A minibinder against a bacterial VRR-NUC domain-containing protein

We start with a helical minibinder of 63 residues, modelled against a group of helices and loops on its target, a bacterial VRR-NUC domain-containing protein.

Here is the starting binder: QESAFERQSAAFQAARRSLMRLLDTAAAVVAGDEEARSKLSPAQVRLIVKLYPPDELERLRSQ

And here is the target: MSEHDEQVALFEWAAWQVNLGVEPLRWLFAIPNGGLRNKATAGKLKAEGVKAGVPDVMLPFPSQNYNGLFIEMKFGNNKPTPKQIEWLAWLNGMNYQAKVARGFEEAKQIIEDYLLGLGEPYAQTNE

This is the structural model for those sequences.
Amino acid sequence: MSEHDEQVALFEWAAWQVNLGVEPLRWLFAIPNGGLRNKATAGKLKAEGVKAGVPDVMLPFPSQNYNGLFIEMKFGNNKPTPKQIEWLAWLNGMNYQAKVARGFEEAKQIIEDYLLGLGEPYAQTNE
Amino acid sequence: QESAFERQSAAFQAARRSLMRLLDTAAAVVAGDEEARSKLSPAQVRLIVKLYPPDELERLRSQ
Repeated sequence: MSEHDEQVALFEWAAWQVNLGVEPLRWLFAIPNGGLRNKATAGKLKAEGVKAGVPDVMLPFPSQNYNGLFIEMKFGNNKPTPKQIEWLAWLNGMNYQAKVARGFEEAKQIIEDYLLGLGEPYAQTNE
Repeated sequence: QESAFERQSAAFQAARRSLMRLLDTAAAVVAGDEEARSKLSPAQVRLIVKLYPPDELERLRSQ
């Protein structure tokens, strides 16, 4: 049980949802920024444009009011770093939804709420 | 041609409808509907029951 295991479960769930007709989850993807903790590769990755604090998962698909969803994956009681907090705040200010998810279950709920427009002012316009 | 906002709104509504259809299927599976279960593998049925307890389905389907 790790952040890795929870993120794997999320993408297994997403693939299953695509199989059952929820096509936008085909475009869910991971932003690989874990290598910045490895001194042997950090310089190369930074030169290639990898940035600390960028959230782990992105859905480039619109909700009612947002242009896309970013999720910072967390395991246990781990808290976002200052750089992660800065990125989350910036993204939320730029018409993206950016949230912290504690494991697969929270990430799943965030994605489902996002695709359903739950809590968005215009989610009910076609009812 | 539709504007960018109109295309994004239509895409959102289509995705929302597809997820709502999946949730309707999940609700039928959880309720024990034999026709709904017969369209899925036993592994898929077990996964739906695990991931979609009745209170979660109520929350997601209350629009």

The binder's first helix supplies a long stretch of the interface. Its Ala11 and Ala15 lie against target Phe61, its Leu22 meets target Leu20 and Val22, and its Phe12, Arg16, Leu19, Met20 and Leu23 gather around target Leu116. From the third helix, Leu47 and Ile48 rest on target Trp16, as does Tyr52 in the following loop. The fourth helix brings Glu56, Arg59 and Leu60 up to an acidic pair on the target, Glu112 and Asp113.

Every structure and binding outcome here comes from computation, not experiment. In each round we make a mutation in the best design so far, which we call the reference, and compare the two.

Round one is Leu40Lys, in a binder loop. In this model, it appears to leave the binder far worse at binding the target. The leucine only grazes target Leu20, and the mutant cannot be placed on the target with confidence, so the contacts do not explain so large a loss. Perhaps the leucine helps hold the binder's own fold together, a job that would suit a charged lysine poorly. We keep the starting design.

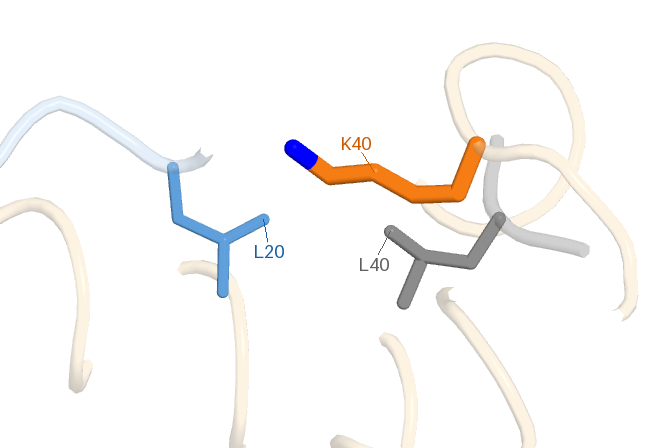
Leu40Lys beside target Leu20, with the old side chain in gray, the new one in orange and the target's residues in blue. Dashes in these pictures mark polar contacts in a single prediction; the text goes by what most predictions agree on, which may be fewer bonds.

Round two takes us to the first helix, with Met20Phe. The prediction places it below the reference. Methionine lies against target Leu116, whereas the phenylalanine variant has no reliable bound arrangement. Both residues are hydrophobic, so the difference may be shape: a flexible chain can bend around a neighbour where a rigid ring cannot. Met20 stays.

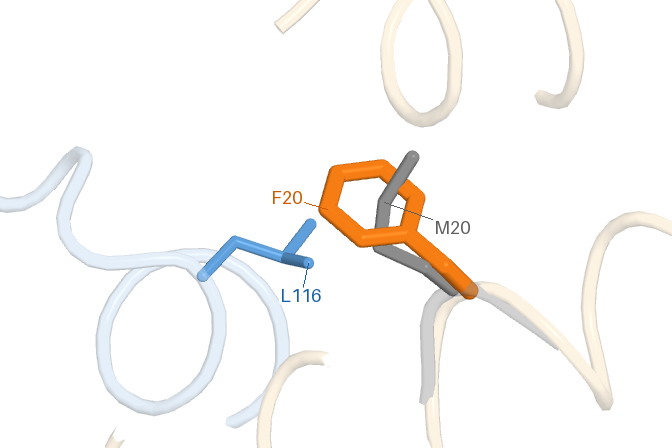
Met20Phe on the binder, with target Leu116.

One turn back along that helix, we try Arg16Thr. Judged against the reference, it is expected to diminish binding. The arginine both leans on target Leu116 and donates a hydrogen bond to its backbone. We have no trustworthy complex for threonine, but it is probably too short to do the same, and its branched side chain is less comfortable in a helix. We keep the arginine.

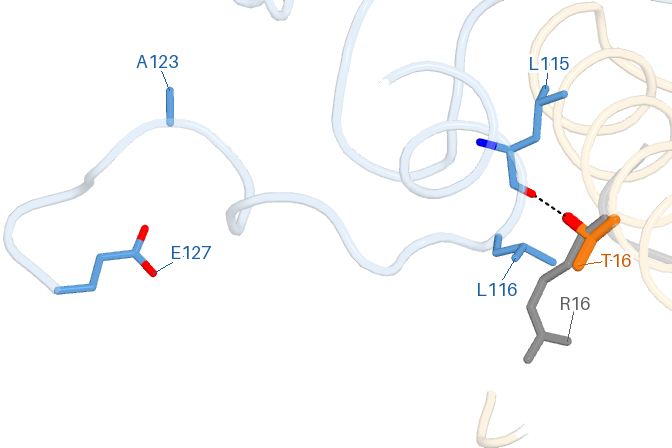
Arg16Thr, with target Leu115, Leu116, Ala123 and Glu127.

Round four is Leu60His, in the fourth helix. With this mutation, predicted binding weakens. The leucine sits against target Glu112 and Leu116, and with histidine the model no longer settles on a convincing placement. A plausible reading is that a polar ring makes a poorer cover for target Leu116 than another leucine does. The reference is unchanged.

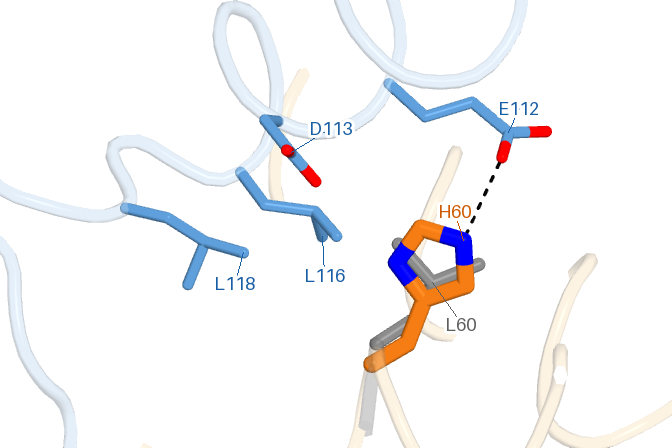
Leu60His, with target Glu112, Asp113, Leu116 and Leu118.

Next comes Ala15Met, in the first helix. The modelled binder comes out far worse at binding the target. Alanine's lone methyl group already touches target Pro24 and Phe61, which suggests there is little spare room. The methionine variant gives no dependable structure of the complex, but a long side chain here could well prop the helix away from the surface. We set it aside.

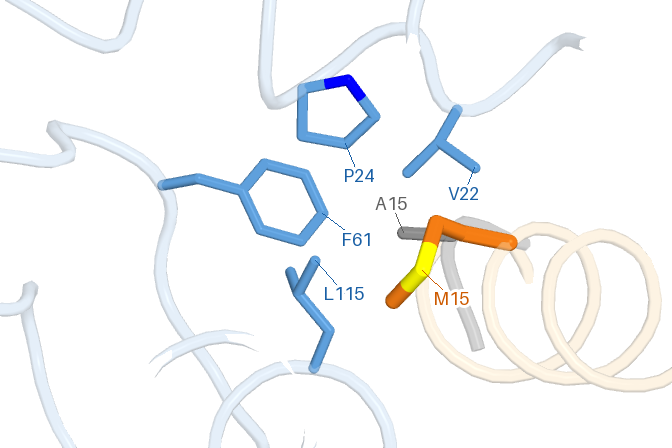
Ala15Met, with target Val22, Pro24, Phe61 and Leu115.

Round six stays at that position, with Ala15Gly. The calculation places it far above the reference. Where alanine presses on target Pro24 and Phe61, glycine only brushes them. Glycine usually costs a helix some stability, so something presumably repays that cost. Taking methionine, alanine and glycine together, smaller is better, and we can infer that the helix needs to pass very close to the target here, with even a methyl group in the way. The Gly15 design becomes our reference.

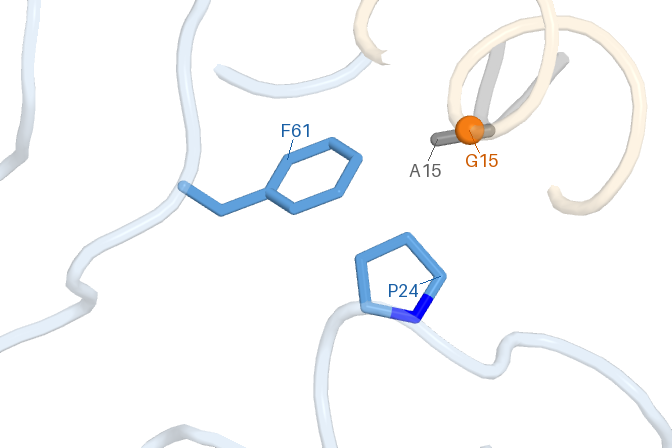
Ala15Gly, with target Pro24 and Phe61.

On that background we make Ala11Thr, a turn earlier in the helix. Compared with the reference, it brings essentially no change in predicted binding. Alanine now contacts target Phe61 and Pro62, and threonine contacts the same pair. This position seems to have room for a slightly larger residue, but the added hydroxyl picks up no hydrogen bond to the target. Ala11 remains.

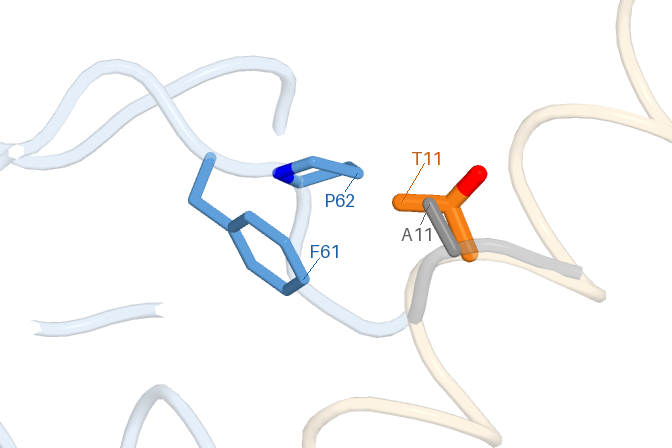
Ala11Thr, with target Phe61 and Pro62.

Round eight is Ser18Asp, also in the first helix. Here computed binding holds steady. Serine skims the target stretch from Gly21 to Pro24, while aspartate settles against target Gly21 and Val22 and forms a hydrogen bond with the backbone of target Glu23. Why does the closer contact earn nothing? Possibly the price of stripping water from a carboxylate cancels the new bond. We stay with serine.

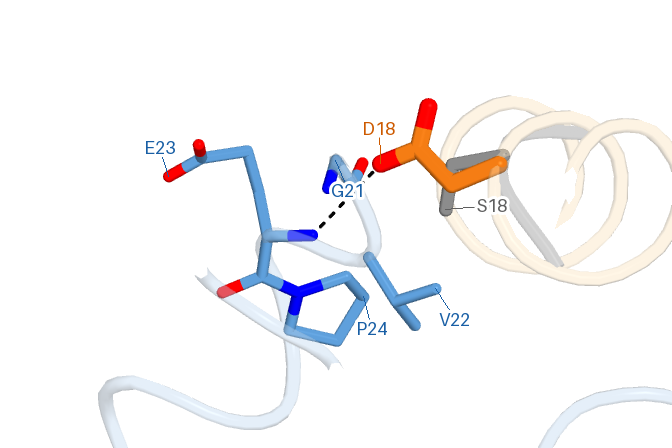
Ser18Asp, with target Gly21, Val22, Glu23 and Pro24.

We move to the third helix for Leu47Glu. In this model, the binder appears no better or worse for it. Glutamate lies on target Trp16 as leucine does, presumably through the hydrocarbon part of its side chain. Around it, the contacts shuffle. Binder Ile48, Leu51 and Tyr52 lose their packing against that tryptophan, while binder Gln44 and Ile48 pick up target Leu20, and Gln44 gains a hydrogen bond to target Asn19. The gains and losses may simply balance, and Leu47 is retained.

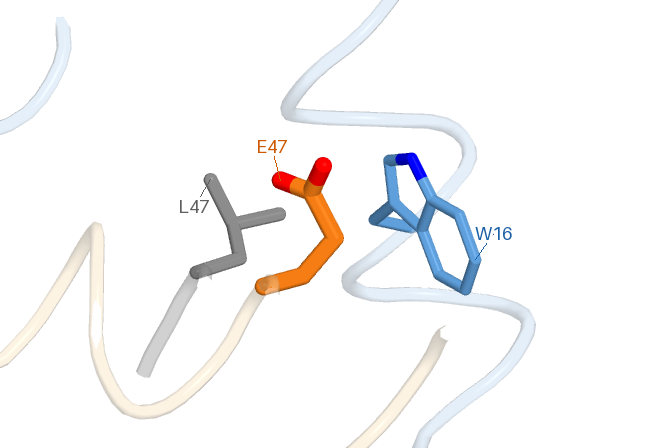
Leu47Glu, with target Trp16.

Round ten is Arg59Pro, in the fourth helix. The prediction ranks it below the reference. Arginine forms a salt bridge with target Asp113; proline gives that up and makes only glancing contact with target Leu118. Binder Glu56 also trades one acidic neighbour on the target, Glu112, for another, Glu105. Proline lacks the backbone hydrogen that a helix uses for bonding, so the lost charge pair and a disturbed helix could both contribute. We keep Arg59.

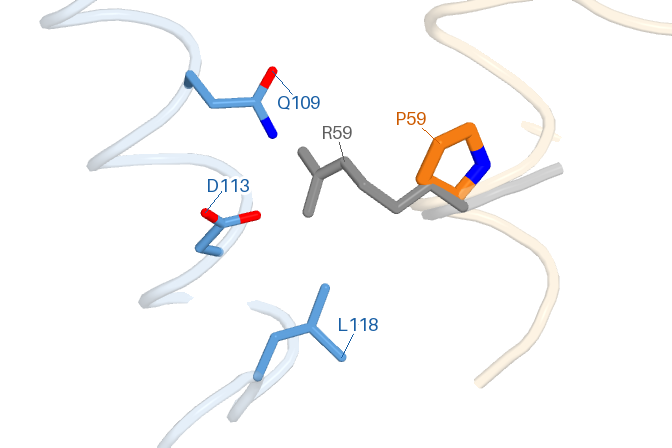
Arg59Pro, with target Gln109, Asp113 and Leu118.

Back in the first helix, we try Leu22Phe. Judged against the reference, it confers improved binding in the model. Leucine reaches target Leu20 and Val22, and phenylalanine keeps both while extending to target Trp16 and Gln17. Meanwhile, binder Tyr52 switches a hydrogen bond from target Gln17 to target Trp13. The likely explanation is that the larger ring fills space in a mostly hydrophobic patch that leucine leaves open. Phe22 joins Gly15 in the reference.

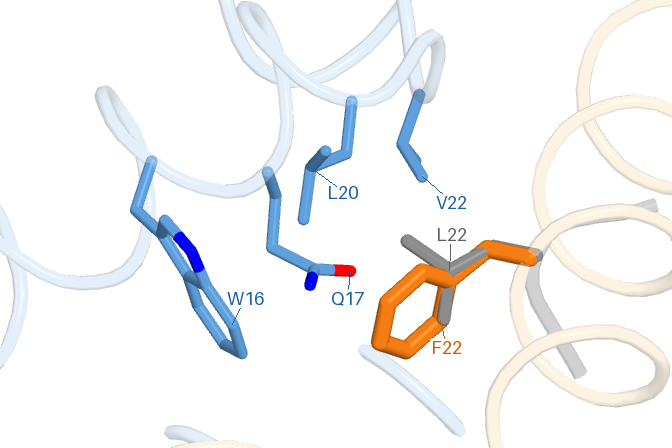
Leu22Phe, with target Trp16, Gln17, Leu20 and Val22.

Round twelve is Gln44Asp, in the third helix. With it, predicted binding improves. Glutamine hardly engages target Trp16 and Leu20, whereas aspartate makes a hydrogen bond to that tryptophan. Although we tend to think of tryptophan as greasy, its ring carries an NH donor, and a short carboxylate is a good acceptor with little flexibility to lose. That pairing probably accounts for the gain, and we carry Asp44 forward.

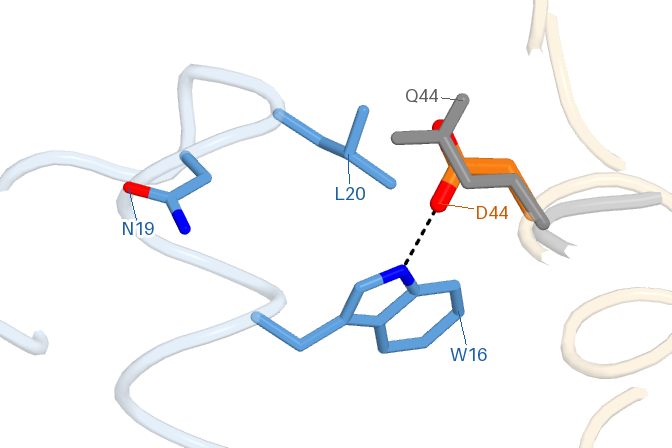
Gln44Asp, with target Trp16, Asn19 and Leu20.

Now we take Asp55Glu, in the fourth helix. The modelled binder seems to bind about as well as before. Neither residue makes lasting contact with the target, and the mutation preserves the charge while adding just one methylene group. There is little here for the target to sense, and Asp55 stays.

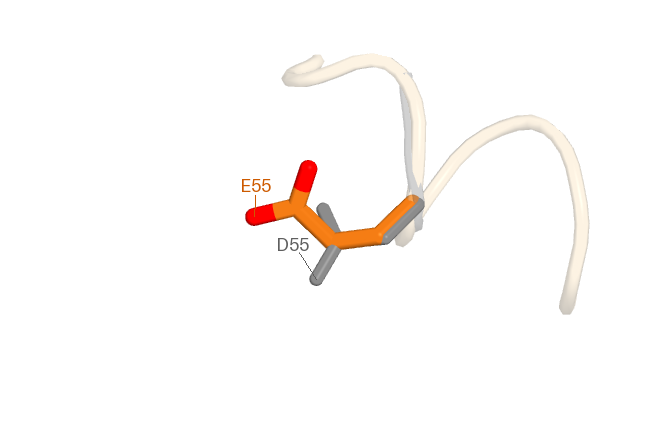
Asp55Glu on the binder, with no target residue near enough to be drawn.

Round fourteen is Leu47Ala, in the third helix. The calculation puts it level with the reference. Alanine, small as it is, still touches target Trp16 as the leucine does. Since glutamate is also tolerated here, we can infer that this contact depends little on the particular side chain. The reference keeps its leucine.

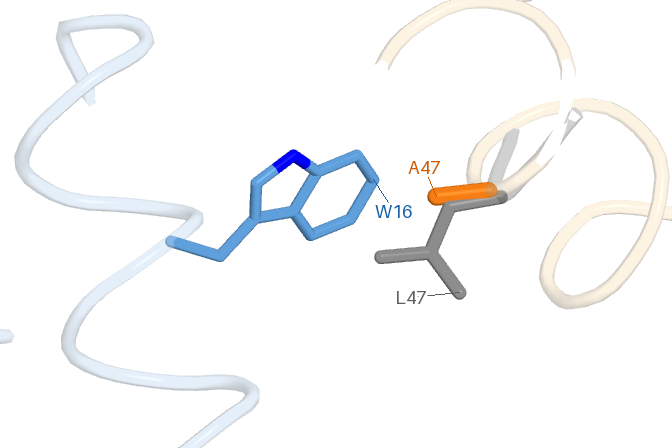
Leu47Ala, with target Trp16.

In round fifteen we make Glu56Asp, in the fourth helix. Set against the reference, it makes no real difference to expected binding. The glutamate sits close to target Glu112, where like charges should repel, and the shorter aspartate has no persistent target contact at all. Binder Gln63 also loses its contact with target Leu118. Either that loss offsets the relief, or the repulsion is mild to begin with. We leave Glu56 in place.

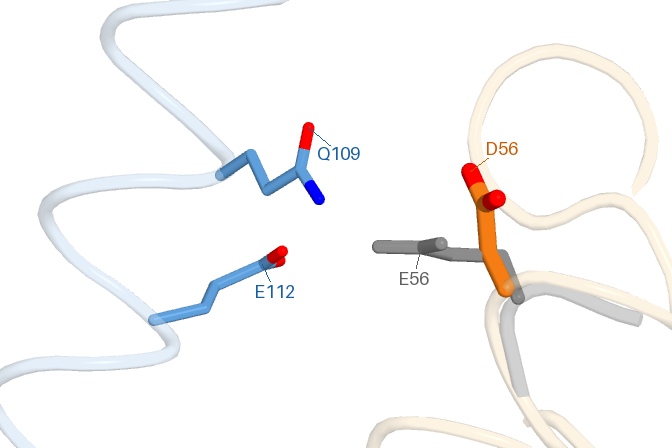
Glu56Asp, with target Gln109 and Glu112.

Round sixteen tests Glu56Val at the same position. With valine, computed binding holds steady. The negative charge near target Glu112 is gone, valine lightly touches target Lys108, and binder Arg59 gains contact with target Gln109. As neither shortening the acid nor removing it helps, the apparent charge conflict probably costs little, perhaps because water screens it. The reference stands.

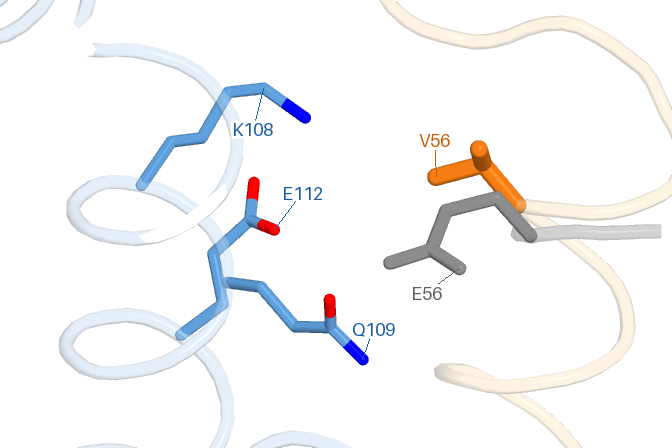
Glu56Val, with target Lys108, Gln109 and Glu112.

The best design overall is therefore Ala15Gly + Leu22Phe + Gln44Asp. It is predicted to bind far better than the starting design, and its interface is modelled with confidence.

Its sequence is: QESAFERQSAAFQAGRRSLMRFLDTAAAVVAGDEEARSKLSPADVRLIVKLYPPDELERLRSQ

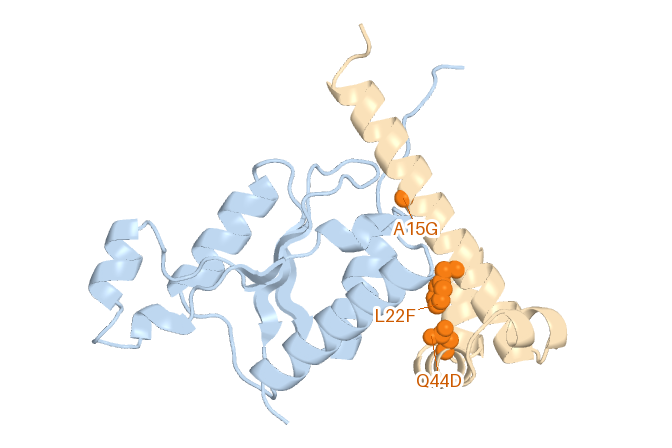
The whole final complex, with the target in pale blue, the binder in pale orange and the side chains that differ from the start as orange spheres.

So what does this target want from a binder? Opposite target Pro24 and Phe61, the predictions favor clearance, with glycine at binder position 15. At the patch formed by target Trp16, Gln17, Leu20 and Val22, they favor more bulk, with an aromatic ring at binder position 22, along with a short acceptor at position 44 to hydrogen bond with the tryptophan. Around target Leu116, they prefer the binder's long Arg16, flexible Met20 and aliphatic Leu60 to the replacements tried, and they favor Arg59 opposite target Asp113. Binder Phe12, Leu19, Ile48, Leu51 and Tyr52 also carry the modelled interface through hydrophobic packing, with the tyrosine adding hydrogen bonds to target Trp13 and Glu112, though no round tests them.

The predictions argue most strongly against a long side chain at binder position 15 and against lysine in place of Leu40, even though that leucine scarcely meets the target. They also disfavor threonine at 16, phenylalanine at 20, proline at 59 and histidine at 60. Binder positions 11, 18, 47, 55 and 56 accept the mutations tried without clear gain or loss, so an extra contact or a removed like charge is not enough in itself. What the predictions reward is a side chain matched to the space in front of it, in both size and chemistry.